# Shaping a nanobody against a Dabb family protein

The target is a Dabb family protein from Methylothermaceae, and the sequence used here may be just one domain of it. The binding site spans helices and neighboring strands, mostly toward the end of the chain.

Target sequence: MKYWLLVSWLFFCGAAMAGDLERPGRVKHVVLIQLKNPEDLGRFMGLSKRLVKLPGVVRYSIGPTVPKEDERKEGFDVGVVVTLENRQALYDYLRHPRHQEIIEAMRPLVARIEVFDFVTH

The binder is a 115-residue nanobody, numbered sequentially rather than by an antibody scheme.

Starting design: QVQLVESGGALVQPGGSLRLSCAASGFPVSVYDMRWYRQAPGKEREWVAGMNAFLRSTSYEDSVKGRFTISRDDARNTVYLQMNSLKPEDTAVYYCNVPFLGQYWGQGTQVTVSS

Backbone model:
Amino acid sequence: MKYWLLVSWLFFCGAAMAGDLERPGRVKHVVLIQLKNPEDLGRFMGLSKRLVKLPGVVRYSIGPTVPKEDERKEGFDVGVVVTLENRQALYDYLRHPRHQEIIEAMRPLVARIEVFDFVTH
Amino acid sequence: QVQLVESGGALVQPGGSLRLSCAASGFPVSVYDMRWYRQAPGKEREWVAGMNAFLRSTSYEDSVKGRFTISRDDARNTVYLQMNSLKPEDTAVYYCNVPFLGQYWGQGTQVTVSS
């Protein structure tokens, strides 16, 4: 009789909930990039993949901007969202030697960059 | 917490030089864009100089171009504004700012260019 209570707790973890909020205290590092040459998209994304395994990265999302029929060339070409464990993890990620190395390779490809960081609640 | 502290403002004669400092804490200056603004009495706050962290590029308002230089010291976590060939119209309170980390401002440092 004392073991049946443990079984009922195990089945609570299987409930899939669409649209759940992420736990509080993570950092979203949001980056919008305009490339100097649009044909460098593949090269930029290949460099970006090398950042995924850095310490403190919870999730890494990168992709081309959703196309718009009348979008001006002043628009951004690439979106990046990096989820980090906390604010200190963000700073350690940005200062990491591997991050610096990749940024050096990316820099010549970039015309514009916008960064927006926020903490989940 | 993010904090910015400006220093180095003084009274100086026309043609003189000053170096302003912006000591930052709570974030690394090497990875965020940093800006200098100034506000003269009775005027709107105006942009003076900026540094893009990723691009390593600098930019300046036309009236200070060639006279002012923005730089940083990553080891001290500090941003500088070197001001040369100062003019009376450079008289203002100077502020540093980190716009993309909650748009934080310092308290300002007074620069007065006068005989």

Every structure and outcome here comes from a computer model, so the effects are plausible but untested. Each round makes one or two swaps in the incumbent, the best design so far.

## CDR2 and the patch around Ile113

We begin with N52S in the binder's CDR2 loop, where Asn52 only grazes the target's Ile113. The binder with N52S should bind about as avidly as the incumbent, which stays. Serine makes no lasting contact, suggesting that the asparagine adds little.

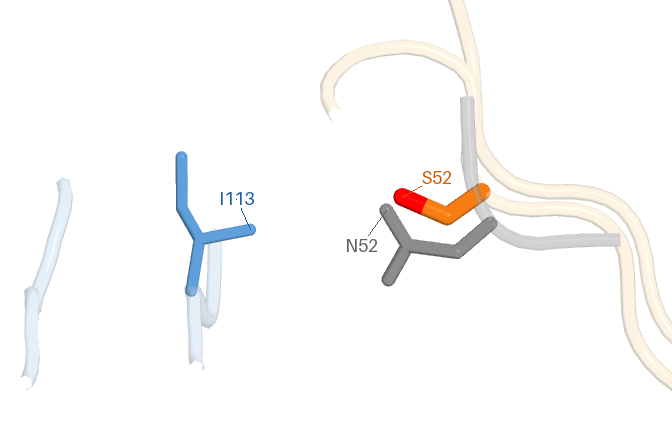
N52S near Ile113, with the old side chain in gray, the new one in orange and the target in blue. Each close-up shows one of several predicted models, with close polar atoms joined by dashes; only those that persist from model to model count as bonds in the text.

Next is R56T. The binder's Arg56 forms a salt bridge with the target's Glu104 and lies against its Arg107, despite their like charges. Here's the predicted takeaway: binding deteriorates. The model cannot place this variant confidently. Short, branched threonine may lack the reach to cover Arg107.

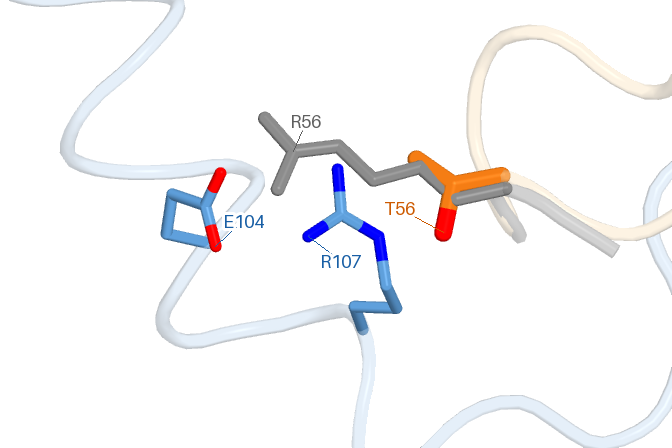
R56T beside the target's Glu104 and Arg107.

F54Y and R56L come together, changing that arginine and the binder's Phe54, which nestles among the target's Ile103, Met106, Arg107, Val110 and Ile113 and makes a backbone hydrogen bond to Arg107. Against the incumbent, the pair likely loses on binding. No reliable pose emerges. A hydroxyl may sit poorly in this greasy pocket, but the round cannot separate the swaps.

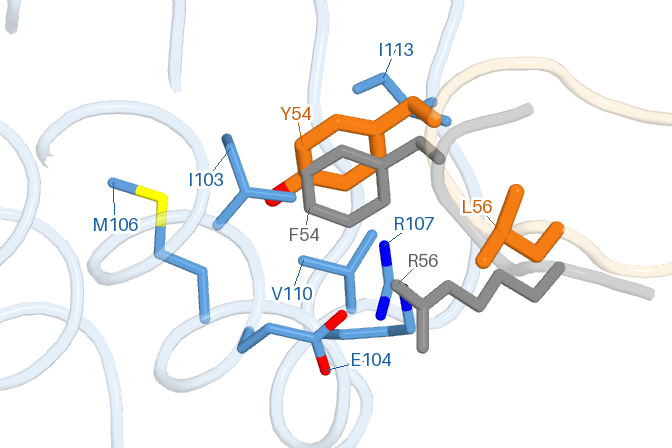
F54Y and R56L with the target's Ile103, Glu104, Met106, Arg107, Val110 and Ile113.

F54E replaces the same pocket-filling ring with an acid. With it, predicted affinity falls. The pose is again uncertain. Burying a charge among hydrophobic side chains is probably costly, even with Arg107 nearby.

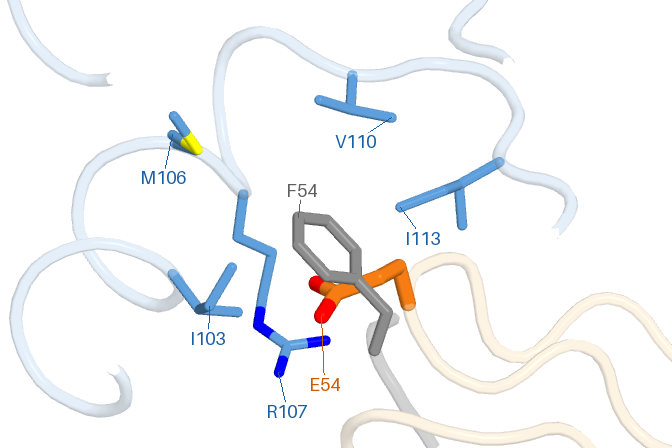
F54E amid the target's Ile103, Met106, Arg107, Val110 and Ile113.

## CDR1 on the Tyr91 helix, with CDR2 alongside

Y32F removes a hydroxyl in CDR1, where Tyr32 rests on the target's Tyr91 and Leu94 and hydrogen-bonds to its Asp117. This binder should bind far more avidly, and it becomes the incumbent. Phe32 gives up the hydrogen bond but adds Leu90 to its packing. The binder's Pro28, Phe100 and Leu101 also pick up Arg95, Asp117 and Phe118, respectively. A purely hydrophobic ring may let the loops settle more snugly.

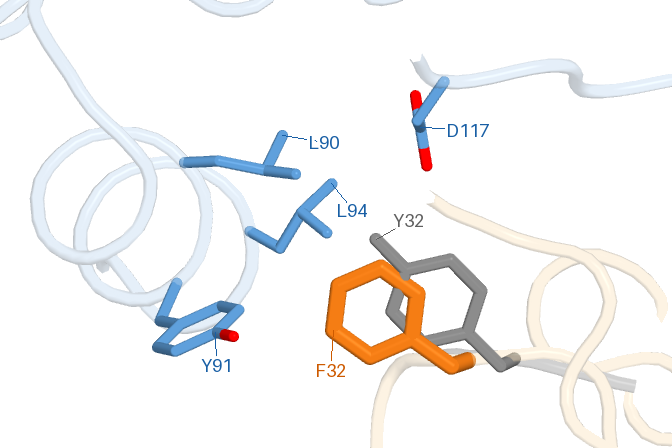
Y32F with the target's Leu90, Tyr91, Leu94 and Asp117.

L55I alters CDR2's Leu55, which leans on the target's Val110 and Ile113. The takeaway from the model is that binding deteriorates sharply. No convincing pose is found. Isoleucine is equally greasy, so its branching next to the backbone may be the trouble.

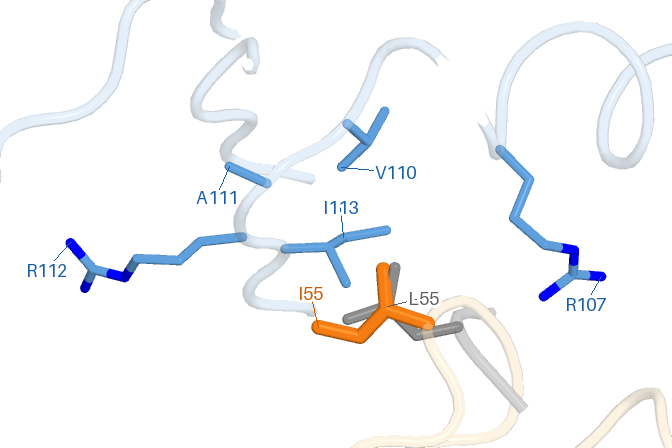
L55I near the target's Arg107, Val110, Ala111, Arg112 and Ile113.

F32L and F54W change both the ring on the Tyr91 helix and the ring in the Ile103 pocket. Against the incumbent, they likely lose on binding. Trp54 keeps the old contacts, but Leu32 merely brushes Leu94. In CDR3, Phe100 leaves Asp117 and Leu101 trades Phe118 for Leu90. Leucine may be too small here, though either swap could be responsible.

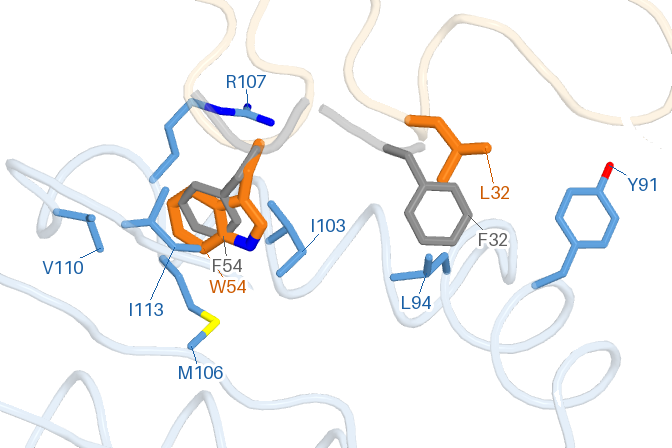
F32L and F54W with target residues including Tyr91, Leu94, Ile103 and Ile113.

V31T puts a hydroxyl on CDR1's Val31, which touches the target's Leu94 and Arg95. With it, computed affinity falls steeply. Thr31 keeps both contacts and hydrogen-bonds to the target's Gln100, and Leu55, Phe100 and Leu101 find new partners. However, Pro28 loses Tyr91, Phe32 loses Leu90 and Phe100 loses Asp117. The extra hydrogen bond apparently cannot pay for disturbed packing.

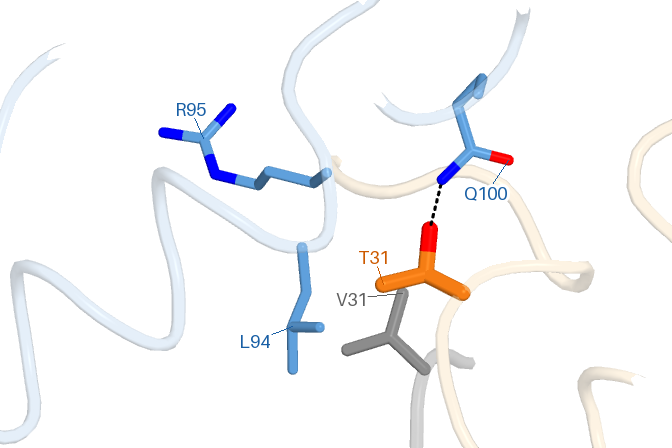
V31T beside the target's Leu94, Arg95 and Gln100.

## Across the three loops

L55D and F100L replace the leucine on Val110 and Ile113 and the CDR3 ring on Tyr91 and Asp117. This binder should bind far less avidly than the incumbent. Its placement is unresolved. A charge on a hydrophobic patch and the loss of a ring could each hurt.

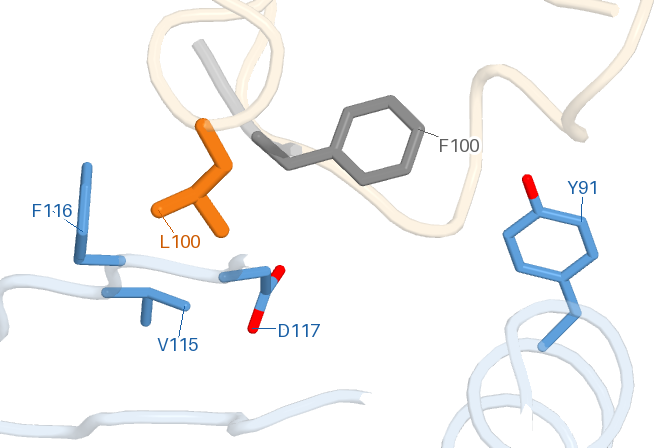
F100L laid onto the earlier design's pose, near the target's Tyr91, Val115, Phe116 and Asp117.

P28D and T58E add two acids. CDR1's Pro28 sits against the target's Tyr91 and Arg95, while CDR2's Thr58 has no regular partner. Here's the predicted takeaway: binding deteriorates. Asp28 hardly reaches Tyr91, and Glu58 finds no partner either. The binder's Phe32 loses Leu90, Leu101 loses Phe118, and Tyr104 loses a hydrogen bond to Arg87. The acids seem to supply nothing in return.

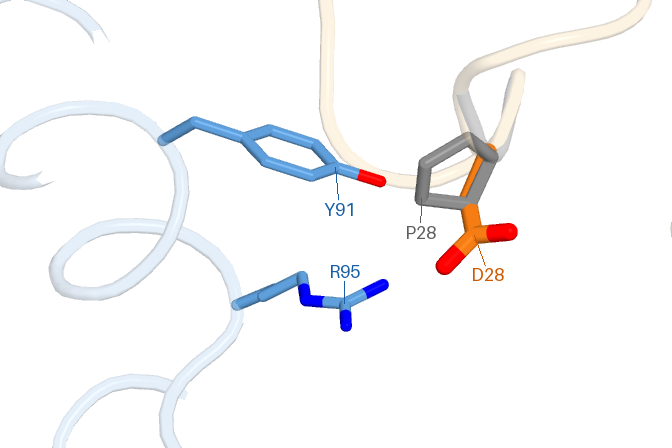
P28D by the target's Tyr91 and Arg95, with the old binder laid onto the new pose.

P28D now pairs with R56L, replacing the same proline and the arginine that bridges to Glu104. Against the incumbent, this pair likely wins on binding, and both swaps carry forward. Asp28 makes a backbone hydrogen bond to Tyr91, while Leu56 still covers Arg107, without the salt bridge or the like-charge repulsion. Leu101 moves from Phe118 to Leu90, Phe32 leaves Leu90, and Phe100 leaves Asp117. Relieving the repulsion may help, but neither swap is tested alone.

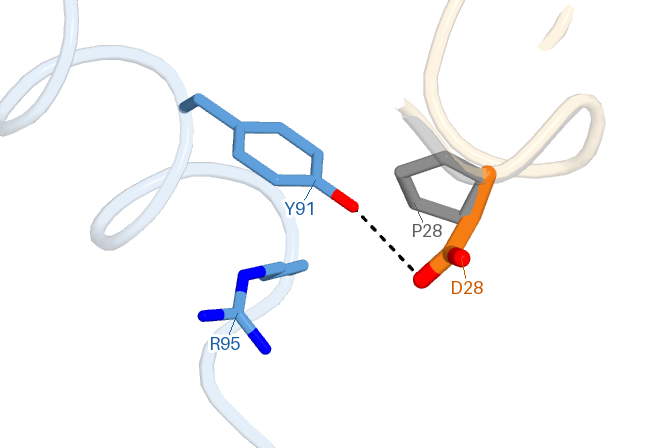
P28D paired with R56L, showing Asp28 near the target's Tyr91 and Arg95 and the old binder laid onto the new pose.

V31I and F100L follow. Val31 now touches the target's Tyr91, Leu94 and Arg95, while Phe100 lies on Leu90 and Tyr91 with a backbone hydrogen bond to Arg87. With these swaps, predicted affinity plunges. Ile31 loses Tyr91, Leu100 touches only Val115, and Asp28's backbone bond disappears. Together they seem to loosen the hold on the helix.

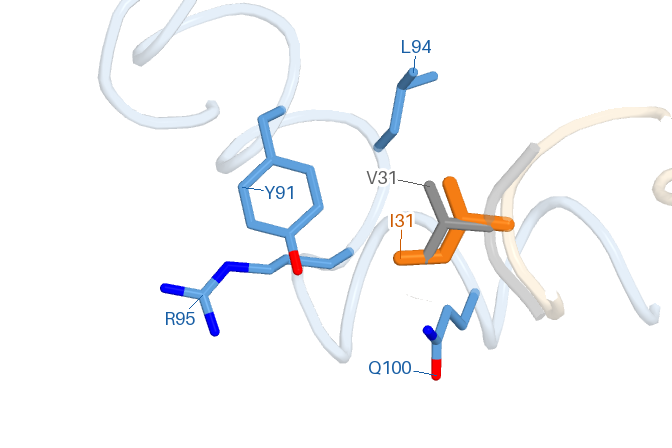
V31I with the target's Tyr91, Leu94, Arg95 and Gln100.

F54W alone enlarges the ring in the Ile103 pocket. This binder should bind far less avidly than the incumbent. Trp54 keeps the same partners and backbone bond, so the contacts don't explain the drop. The larger ring may simply fit less comfortably.

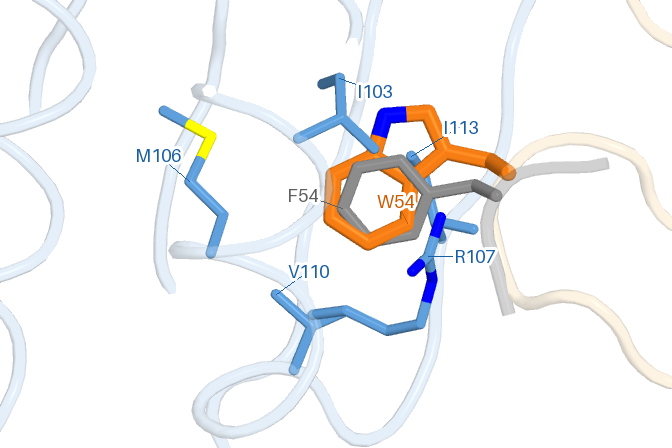
F54W among the target's Ile103, Met106, Arg107, Val110 and Ile113.

L55P revisits the leucine on the target's Val110 and Ile113. The modelled takeaway is that binding deteriorates greatly. There is no trustworthy pose. Proline shortens the side chain and constrains the backbone, which could distort the loop beside Phe54.

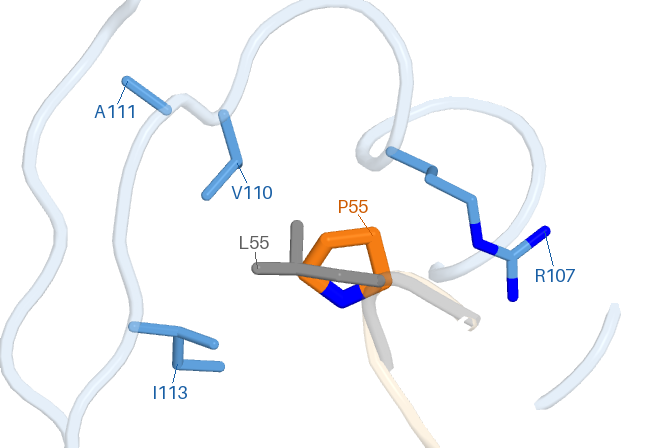
L55P laid onto the earlier design's pose, near the target's Arg107, Val110, Ala111 and Ile113.

## CDR3 and CDR1 around Arg87 and Tyr91

F100V and Y104S remove two CDR3 rings: Phe100, which meets the target's Arg87, Leu90 and Tyr91, and Tyr104, which hydrogen-bonds to Arg87. Against the incumbent, they likely lose by a wide margin. Val100 keeps only Leu90, and Ser104 has no stable contact. Leu101 exchanges Arg87 and Leu90 for Tyr91, and Asp28 loses its backbone bond. The smaller side chains probably cannot span this surface.

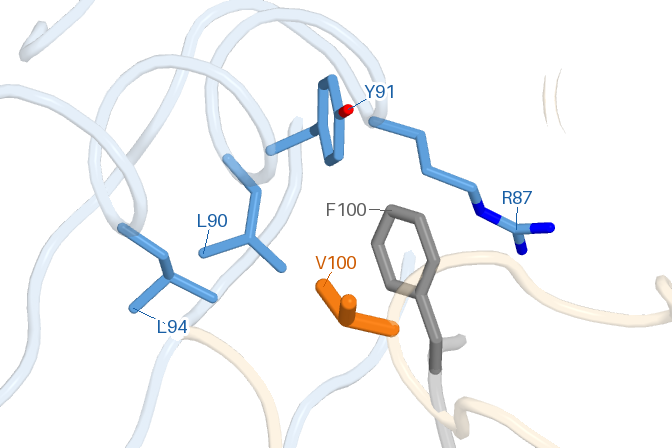
F100V with the target's Arg87, Leu90, Tyr91 and Leu94.

F27Y adds a hydroxyl to CDR1's Phe27, which rests against the target's Tyr91. With it, expected affinity falls. Tyr27 only skims Tyr91, while Phe54 loses its packing on Arg107 and Leu101 loses Leu90. The hydroxyl may nudge the whole binder out of position.

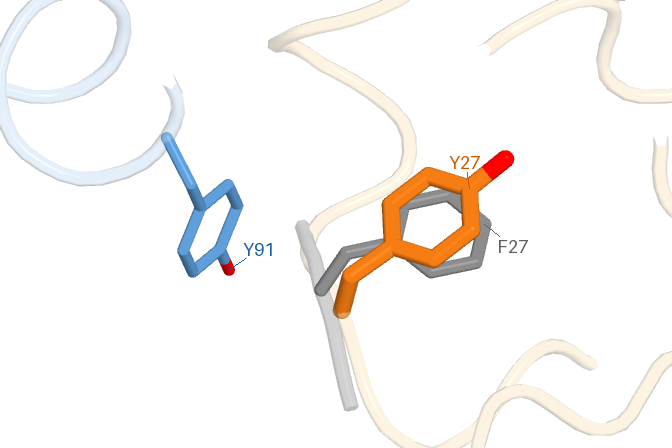
F27Y beside the target's Tyr91.

P99N changes CDR3's Pro99, which has no persistent contact with the target. This binder should bind far more avidly, and it takes over as the incumbent. Asn99 makes no steady contact either, but Leu101 gains the target's Phe118 and Val119, while Phe100 gives up Leu90. Removing proline's constraint may free the loop to reach the strand.

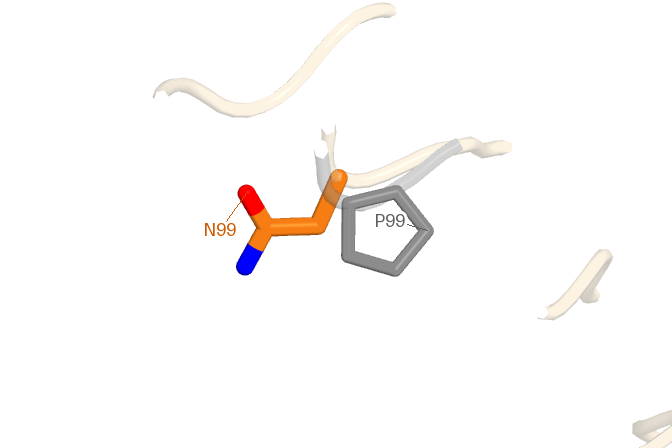
P99N, with no target residue close enough to be drawn.

## The whole interface

The best design carries P28D, Y32F, R56L and P99N. It is predicted to bind far better than the start, with a confidently modelled interface.

Final design: QVQLVESGGALVQPGGSLRLSCAASGFDVSVFDMRWYRQAPGKEREWVAGMNAFLLSTSYEDSVKGRFTISRDDARNTVYLQMNSLKPEDTAVYYCNVNFLGQYWGQGTQVTVSS

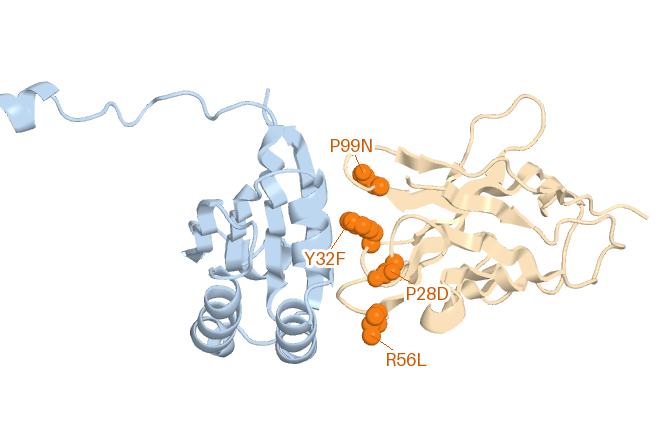
The final complex, with the target in pale blue, the binder in pale orange and the side chains that differ from the start as orange spheres.

The predictions favor hydrophobic side chains of closely matched shape. On the target's Tyr91 helix, that means binder Phe27, Val31 and Phe32, without added hydroxyls. The pocket around Ile103 and Ile113 prefers Phe54, flanked by Leu55. Leu56 covers Arg107, and in combination with Asp28, which hydrogen-bonds to Tyr91, it makes the Glu104 salt bridge look dispensable.

In CDR3, the predictions favor asparagine over proline at 99, with Leu101 reaching the target's Val27, Arg87, Leu90 and the strand from Asp117 to Val119. Phe100 and Tyr104 hold Arg87 and look worth keeping, though they are only changed in paired swaps. The model argues against charge or extra bulk at 54, isoleucine or proline at 55, threonine at 56, and hydrogen bonds gained at the expense of packing.